Q: The target is a PepSY domain-containing protein: MKKIMMMACALALIGAPVMAQNRNCAPRDAVVERLQSKYAEAVHARGLAANGTMLEVWGSNESGSWTVTITTPQGLTCLVASGQSFEDVEPEPIVNEGDPT

The starting design is a nanobody: QVKLQQSGGGLVQPGGSLRLSCAASESIIRYYDAGWYRQAPGNQRELVATIMPLGRTNYADSVKGRFTISRDNAKNTVYLQMNNLEPGDTAVYYCNLEPLFKTEGEDNYWGQGTQVTVSS

Structure prediction before any mutation:
């Protein structure tokens, strides 16, 4: 007499890429961890576009480094620019001599 | 598997210059933090310079103004130009590529090391 093993565990693994292949992008938590732990940068400015894309400016007043990120509504954050000589700028009073466009 | 091949070290007098090279076997350096580290006998390995994928550089205070890190993405090569060398710059220099973000299947890569000796 043969006993037939009835446990059929059919796991359909899709061979397509699981994650985006863009190496300048990662889930937001990974980007935040990298910017904070490696570069010691914190968010200094944030803006949300109408399409749900979020722009953030990260900076360090100690090192002067800065990074600009864009986060998609799906939570993918990409580095789009970086540099040195970061400066927090206080808003200047607007002098309206003829409204420039 | 990425391999890093270093070249350009040697013996130089104080005030002299050397250029270190670190060539990657694959076209990946545009996506990695690249760096140069050094280790003198009896000391821990210390950071000398880094360059991130978007081109931002960072330097140890002891080398600012004397050393310049750069990269040539077309040649898959990272460079360290060392000017006004001092005896305190004597060390084994290592290049490093670190993934910008932790992802599965990506590793830190280290070059084999090159000796730089600054001596009169």
């Amino acid at each position: 007499m043969k006993k037939i093993m009835m446990m059929a565990c059919a796991l359909a693994l899709i061979g397509a890429p699981v994650m985006a292949q863009n190496r300048n992008c990662a889930p937001r938590d990974a980007v935040v961890e990298r910017l904070q732990s490696k570069y010691a940068e914190a968010v200094h400015a944030r803006g949300l576009a109408a399409n749900g894309t979020m722009l953030e400016v990260w900076g360090s007043n100690e090192s002067g480094s800065w990074t600009v990120t864009i986060t998609t509504p799906q939570g993918l954050t990409c580095l789009v620019a970086s540099g040195q000589s970061f400066e927090d700028v206080e808003p200047e009073p607007i002098v309206n001599e003829g409204d420039p466009t | 598997q990425v391999k890093l091949q270093q070249s350009g070290g040697g013996l130089v007098q104080p005030g002299g210059s050397l250029r270190l090279s670190c060539a990657a076997s694959e076209s990946i350096i545009r996506y990695y933090d690249a760096g140069w580290y050094r280790q003198a006998p009896g000391n821990q390995r210390e950071l000398v310079a880094t360059i991130m994928p978007l081109g931002r550089t960072n330097y140890a205070d002891s080398v600012k103004g004397r050393f310049t890190i750069s990269r040539d993405n077309a040649k898959n090569t990272v460079y360290l130009q060392m000017n006004n060398l001092e005896p305190g710059d004597t060390a084994v220099y290592y290049c490093n590529l670190e993934p910008l973000f932790k992802t599965e299947g990506e590793d830190n890569y280290w070059g084999q090391g090159t000796q730089v000796t600054v001596s009169s």

With residues numbered sequentially along each chain, how does the design sit?

A: The structures and outcomes here are all computed, with designs judged by their modelled interfaces and not by experiment. In the binder's CDR1, Y31 rests against target R23, while D33 forms a salt bridge with target R34 and a hydrogen bond with Y39. In CDR2, M52, L54 and R56 lie along the target strand spanning L79 to G83, and R56 also reaches target E41. In CDR3, E98 pairs with R34 and K38 on a target helix, E106 pairs with target R23, and L100 and F101 sit against target N24 and L79.

Q: What does R56F do in the first trial?

A: It is predicted to be harmful. Binder R56 lies against target Y39, S65 and S82 to Q84, pairs with E41, and hydrogen-bonds to T67, S82 and the W66 backbone. Phenylalanine offers bulk without charge or side-chain hydrogen bonds, which probably explains why the variant has no reliable pose.

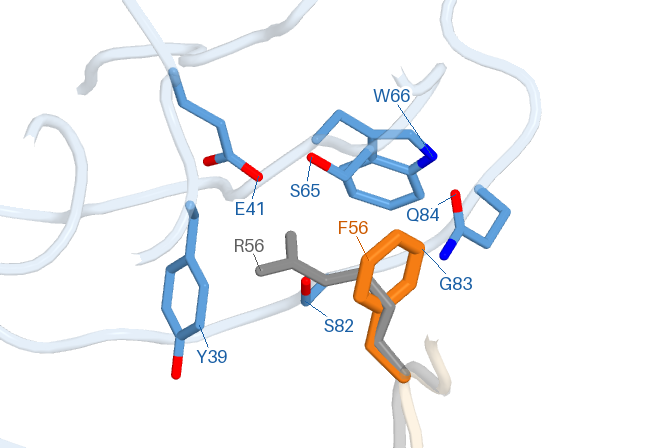
R56F near target Y39, E41 and S82, with the old side chain gray, the new one orange and target residues blue. Throughout, dashed lines are the polar contacts of just the one model drawn; the text goes by what most predictions agree on, which may be fewer bonds.

Q: And P99Q, in CDR3?

A: The variant is expected to be a weaker binder. Binder P99 hydrogen-bonds to target R34 through its backbone. Glutamine could do the same in principle, yet the model cannot place the variant with confidence. Proline's rigidity may help shape the loop.

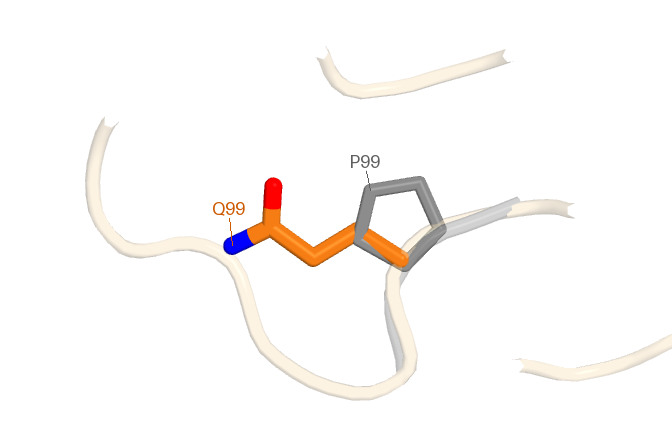
The P99Q replacement in the binder.

Q: How does Y31R fare?

A: It is predicted to bind better and becomes the best design so far. Binder Y31 rests on target R23, whereas R31 only grazes N24. Elsewhere, binder M52 gains contact with target Y39, and E98 stops packing on R34 but keeps its salt bridges. These small shifts do not clearly explain the gain.

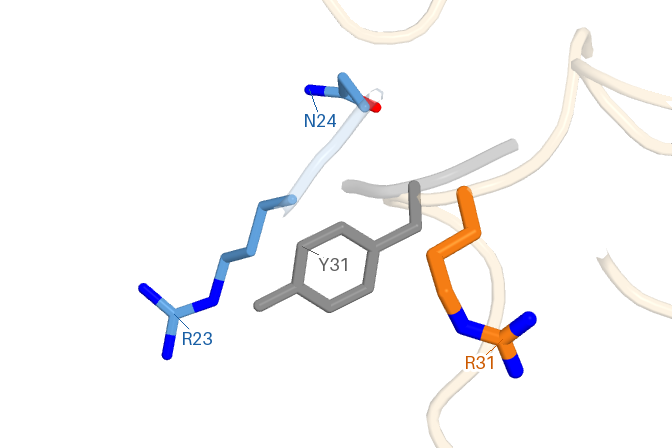
Y31R beside target R23 and N24.

Q: What about R31W/R56G/E98Y/P99L on that design?

A: This combination is predicted to be very harmful, and it yields no dependable pose. It removes binder R56's salt bridge to target E41 and E98's to R34 and K38, along with the loop's proline and the new R31. The blame cannot be divided among them.

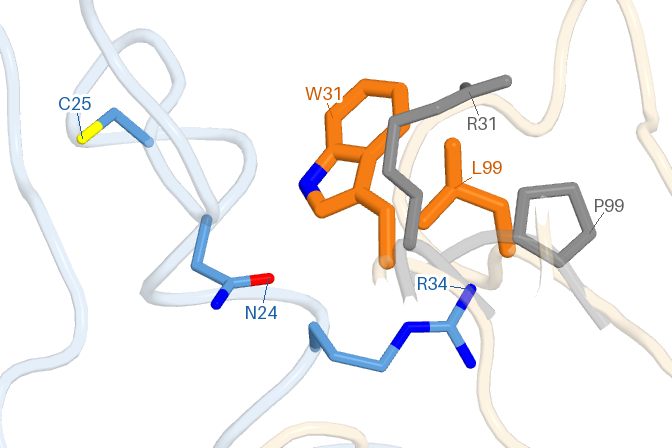
R31W and P99L with target N24, C25 and R34.

Q: Suppose position 56 keeps its charge, with R56K?

A: The prediction is worse binding. Lysine retains the packing and the bridge to target E41, exchanging the hydrogen bond to S82 for bonds to S65, T67 and the W66 backbone. Binder L54 loses contact with target S82. The contacts give no clear cause, though arginine's broad, flat tip may fit this pocket better.

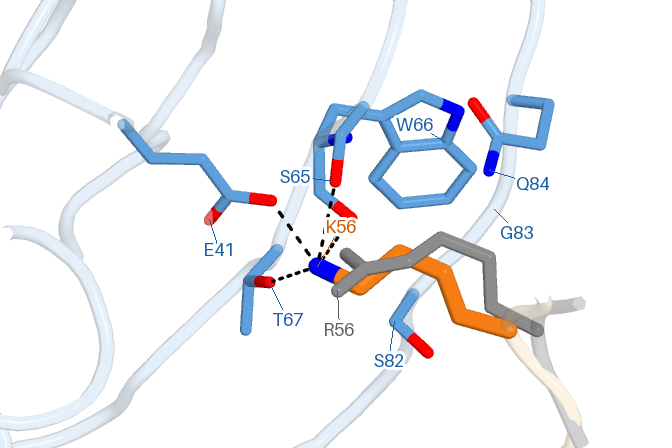
R56K among target E41, S65, T67 and S82.

Q: What comes of D33R/L54I/E98Q/L100Y?

A: A much weaker binder is expected, with no convincing pose. Binder D33 and E98 both pair with target K38, and E98 also with R34. Reversing one charge and neutralizing the other plausibly suits that basic helix poorly. However, both leucines touching target L79 change too, so the cause is not isolated.

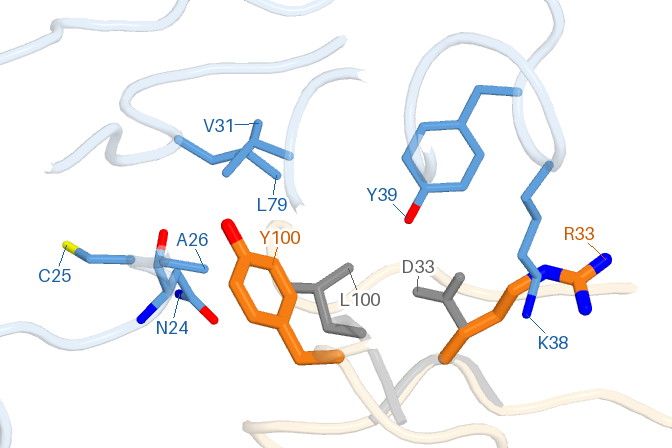
L100Y and D33R with target N24, K38, Y39 and L79.

Q: And R30S/L54G/F101A/T103S?

A: This variant is predicted to bind far worse and has no settled pose. Binder L54 covers target L79 to S82, and F101 fits among N24, C25, A26, V31, R34 and L79. Glycine and alanine give up most of that nonpolar surface, which may outweigh any relief from removing binder R30's charge near target R23. Binder T103 has no lasting contact to lose.

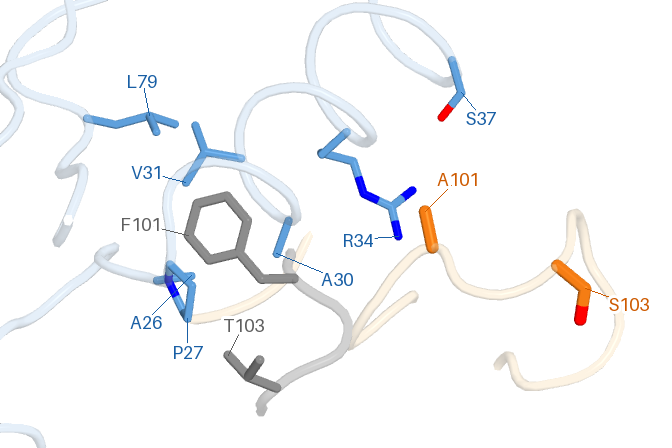
F101A and T103S near target A26, V31, R34 and L79.

Q: How about D33P/P53R/T103S/E104F?

A: The set is predicted to be very harmful, leaving the pose uncertain. Binder D33 can no longer pair with target K38 or hydrogen-bond to Y39. Binder P53 only brushes the target, and T103 and E104 make no stable contact, but adding one proline and removing another could also reshape the loops.

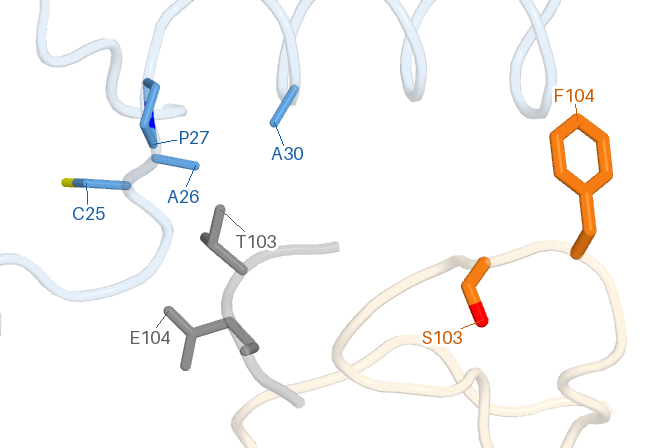
E104F and T103S near target C25, A26, P27 and A30.

Q: What happens with P53L/R56H/E98Q/T103M?

A: It is expected to be a far weaker binder, and the model finds no reliable placement. Histidine is shorter than binder R56 and mostly neutral, so it is a poor partner for target E41. Glutamine cannot reproduce E98's salt bridges to target R34 and K38. Either loss could matter, as could the replacements at the peripheral positions 53 and 103.

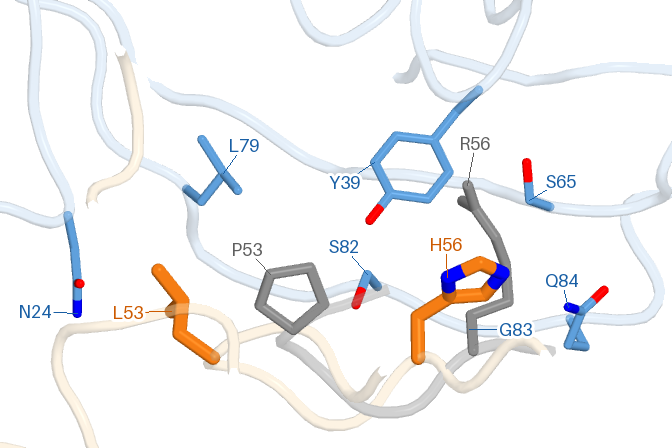
R56H and P53L with target Y39, S65, L79 and S82.

Q: What does T57H do alone?

A: It is predicted to be harmful. Binder position 57, in CDR2, keeps its backbone hydrogen bond to target Q84, and F101 even gains contact with target A30. The contacts do not account for the decline.

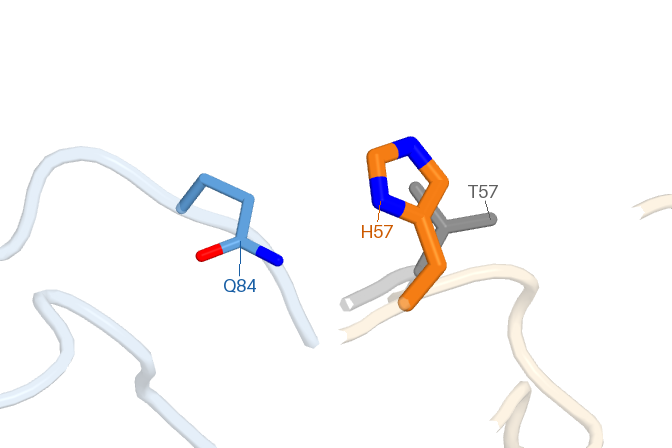
T57H beside target Q84.

Q: And R30F/M52D/T57H/F101W?

A: Together they are predicted to be helpful, giving a new best design so far. Binder F30 removes a positive charge near target R23, and its backbone hydrogen-bonds to N24. D52 replaces methionine's packing on target Y39 and S82 with a hydrogen bond to Y39. The larger W101 keeps phenylalanine's contacts and adds target A30.

There are losses too: H57 lets go of target Q84, binder D33 loses its bond to Y39, and R56 loses its bond to S82 and contact with G83. No single replacement can take the credit, and T57H is carried forward despite its predicted harm alone.

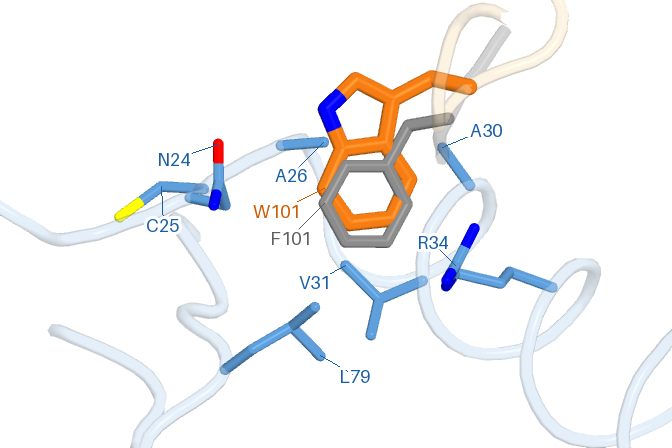
F101W among target A26, A30, V31, R34 and L79.

Q: On this design, what does R56S do?

A: Binding is predicted to be much worse, with no trustworthy pose. Binder R56 here lies on target Y39, pairs with E41 and hydrogen-bonds to T67 and the W66 backbone. Serine is polar, but probably too short to reach these partners, and it has no charge.

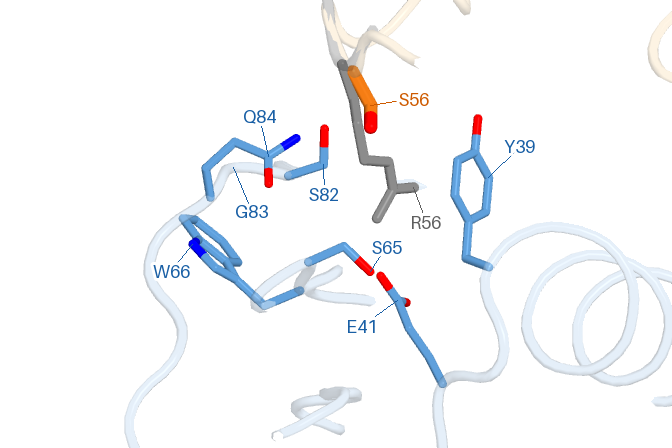
R56S with target Y39, E41, S65 and W66.

Q: What about I28E, in CDR1?

A: It is expected to be a stronger binder and is kept as the best design so far. Neither residue touches the target consistently, so the effect seems indirect. Binder R31 gains hydrogen bonds to the backbone of target Q21 and R23, and D52 switches its bond from target Y39 to S82. The added acid may help position CDR1 beside this basic stretch.

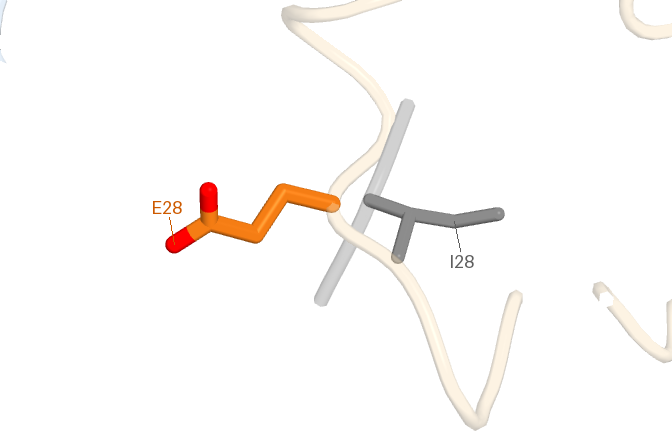
The I28E replacement in the binder.

Q: How does W101L fare?

A: It is predicted to be very harmful. Binder W101 spreads across target N24 to A26, V31, R34 and L79, while the leucine variant cannot be placed confidently. Since both phenylalanine and tryptophan fit here, the patch seems to need a broad ring as well as hydrophobicity.

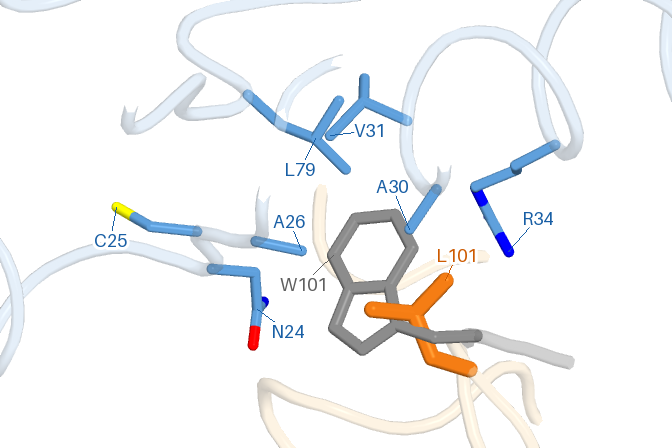
W101L among target C25, A26, V31, R34 and L79.

Q: And L100Y by itself?

A: The variant is predicted to bind worse. Binder L100 touches target N24 and R34, whereas tyrosine leaves N24 and lies against R34, L35, Y39 and L79. Binder E28 gains a bridge to target R23, and D33 a bond to Y39. However, D33 loses its bridge to K38, and R31 loses its bonds to the target backbone. The ring may shift the binder at CDR1's expense.

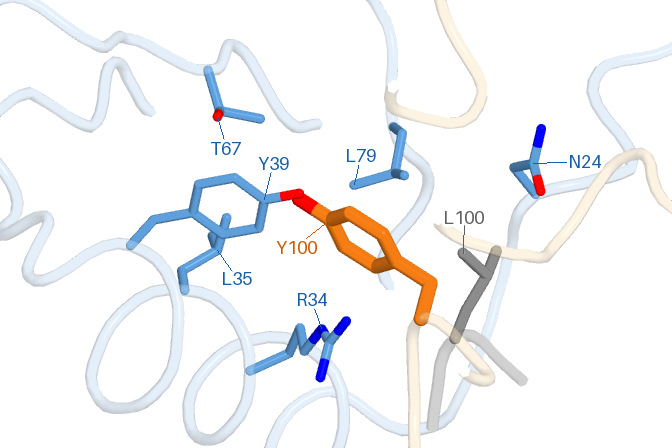
L100Y with target N24, R34, L35, Y39 and L79.

Q: What does R31I do?

A: A much weaker binder is expected. Binder R31 hydrogen-bonds to target N24 and the backbone of Q21 and R23, while isoleucine merely rests on R23. Binder F30 also loses its bond to N24, and R56 its contact with Q84. Like the original tyrosine, isoleucine offers packing where arginine's long, hydrogen-bonding side chain seems more useful.

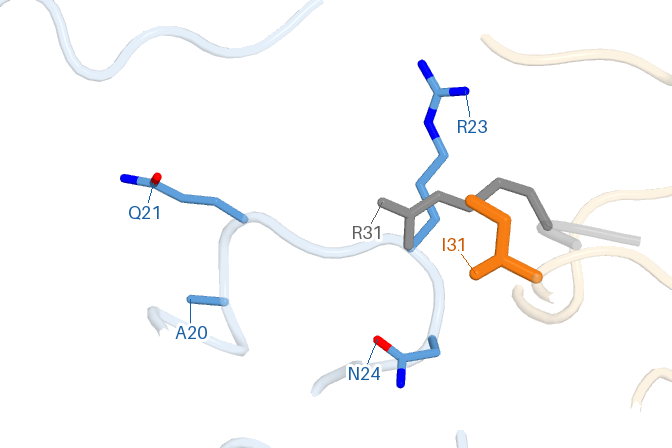
R31I beside target Q21, R23 and N24.

Q: What about L100G?

A: It is predicted to bind far worse, and no clear pose emerges. Glycine removes the side chain that meets target N24 and R34, and it may also loosen CDR3 right beside binder W101.

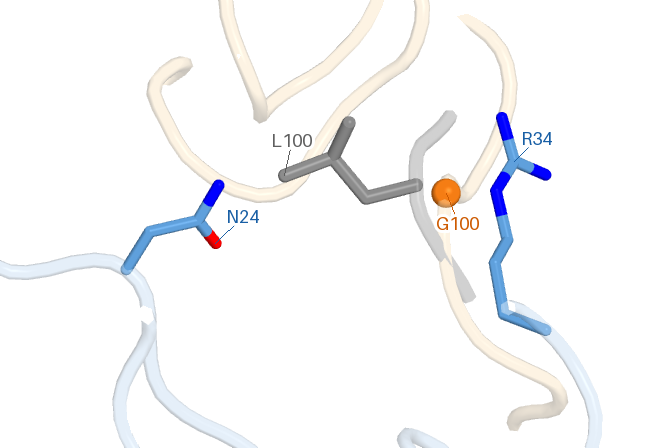
L100G near target N24 and R34.

Q: And L100F?

A: This replacement is predicted to be harmful. Like tyrosine, phenylalanine leaves target N24 for L35, Y39 and L79 while keeping R34. Binder E28, D33 and H57 gain polar contacts with target R23, Y39 and Q84 respectively, but R31 again loses its bonds to the target backbone, and F30 its bond to N24. The shared pattern points to the ring's bulk more than tyrosine's hydroxyl.

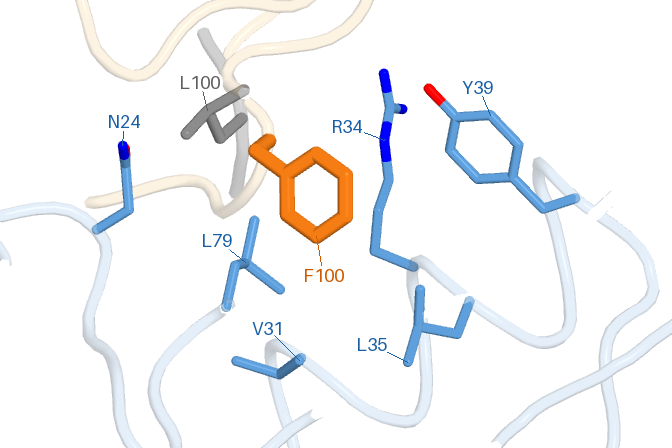
L100F with target N24, R34, L35, Y39 and L79.

Q: What does D33W do?

A: It is expected to be a far weaker binder, with no credible pose. Binder D33 forms salt bridges with target R34 and K38. Tryptophan removes that negative charge and adds considerable bulk, and either could disrupt the fit against the helix.

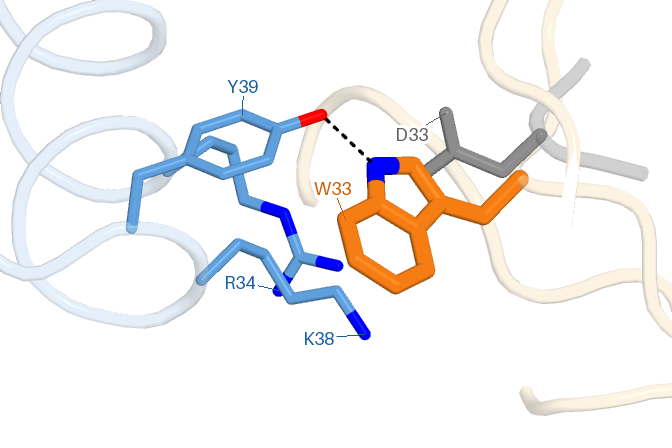
D33W near target R34, K38 and Y39.

Q: Which design comes out best overall?

A: The one carrying I28E/R30F/Y31R/M52D/T57H/F101W is predicted to bind far better than the start, although its modelled interface is only moderately confident. Its sequence is: QVKLQQSGGGLVQPGGSLRLSCAASESEIFRYDAGWYRQAPGNQRELVATIDPLGRHNYADSVKGRFTISRDNAKNTVYLQMNNLEPGDTAVYYCNLEPLWKTEGEDNYWGQGTQVTVSS

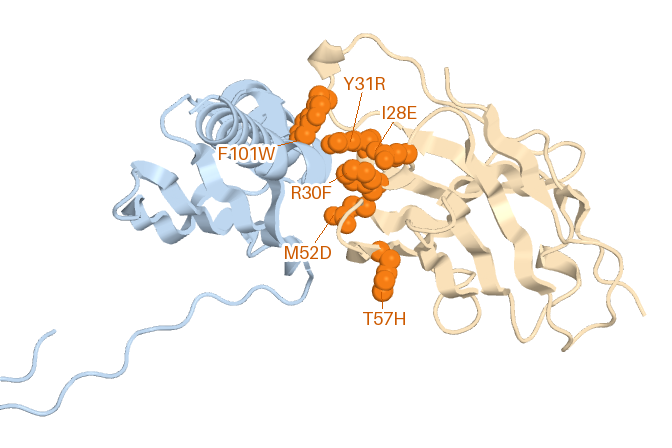
The final complex, with the target pale blue, the binder pale orange and side chains that differ from the start as orange spheres.

Q: What does this target want from a binder?

A: The predictions favor arginine at binder position 56, reaching target E41, T67 and the W66 backbone, and arginine at 31, hydrogen-bonding to the stretch from Q21 to N24. They favor a small acid at 33 facing target R34 and K38. In CDR3 they favor proline at 99, a medium-sized leucine at 100 and a broad aromatic at 101 over the patch around target V31 and L79. An acid at 28 appears to help indirectly.

Binder L54 on the target strand, E98 paired with K38 and K102 paired with E33 also contribute contacts, but none is tested alone, and neither are F30 and D52. The predictions argue against replacing either key arginine, even with lysine at 56, and against tryptophan at 33, a ring or glycine at 100, or shrinking 101. Extra contacts at one position are no guarantee of better predicted binding when they come with lost hydrogen bonds elsewhere.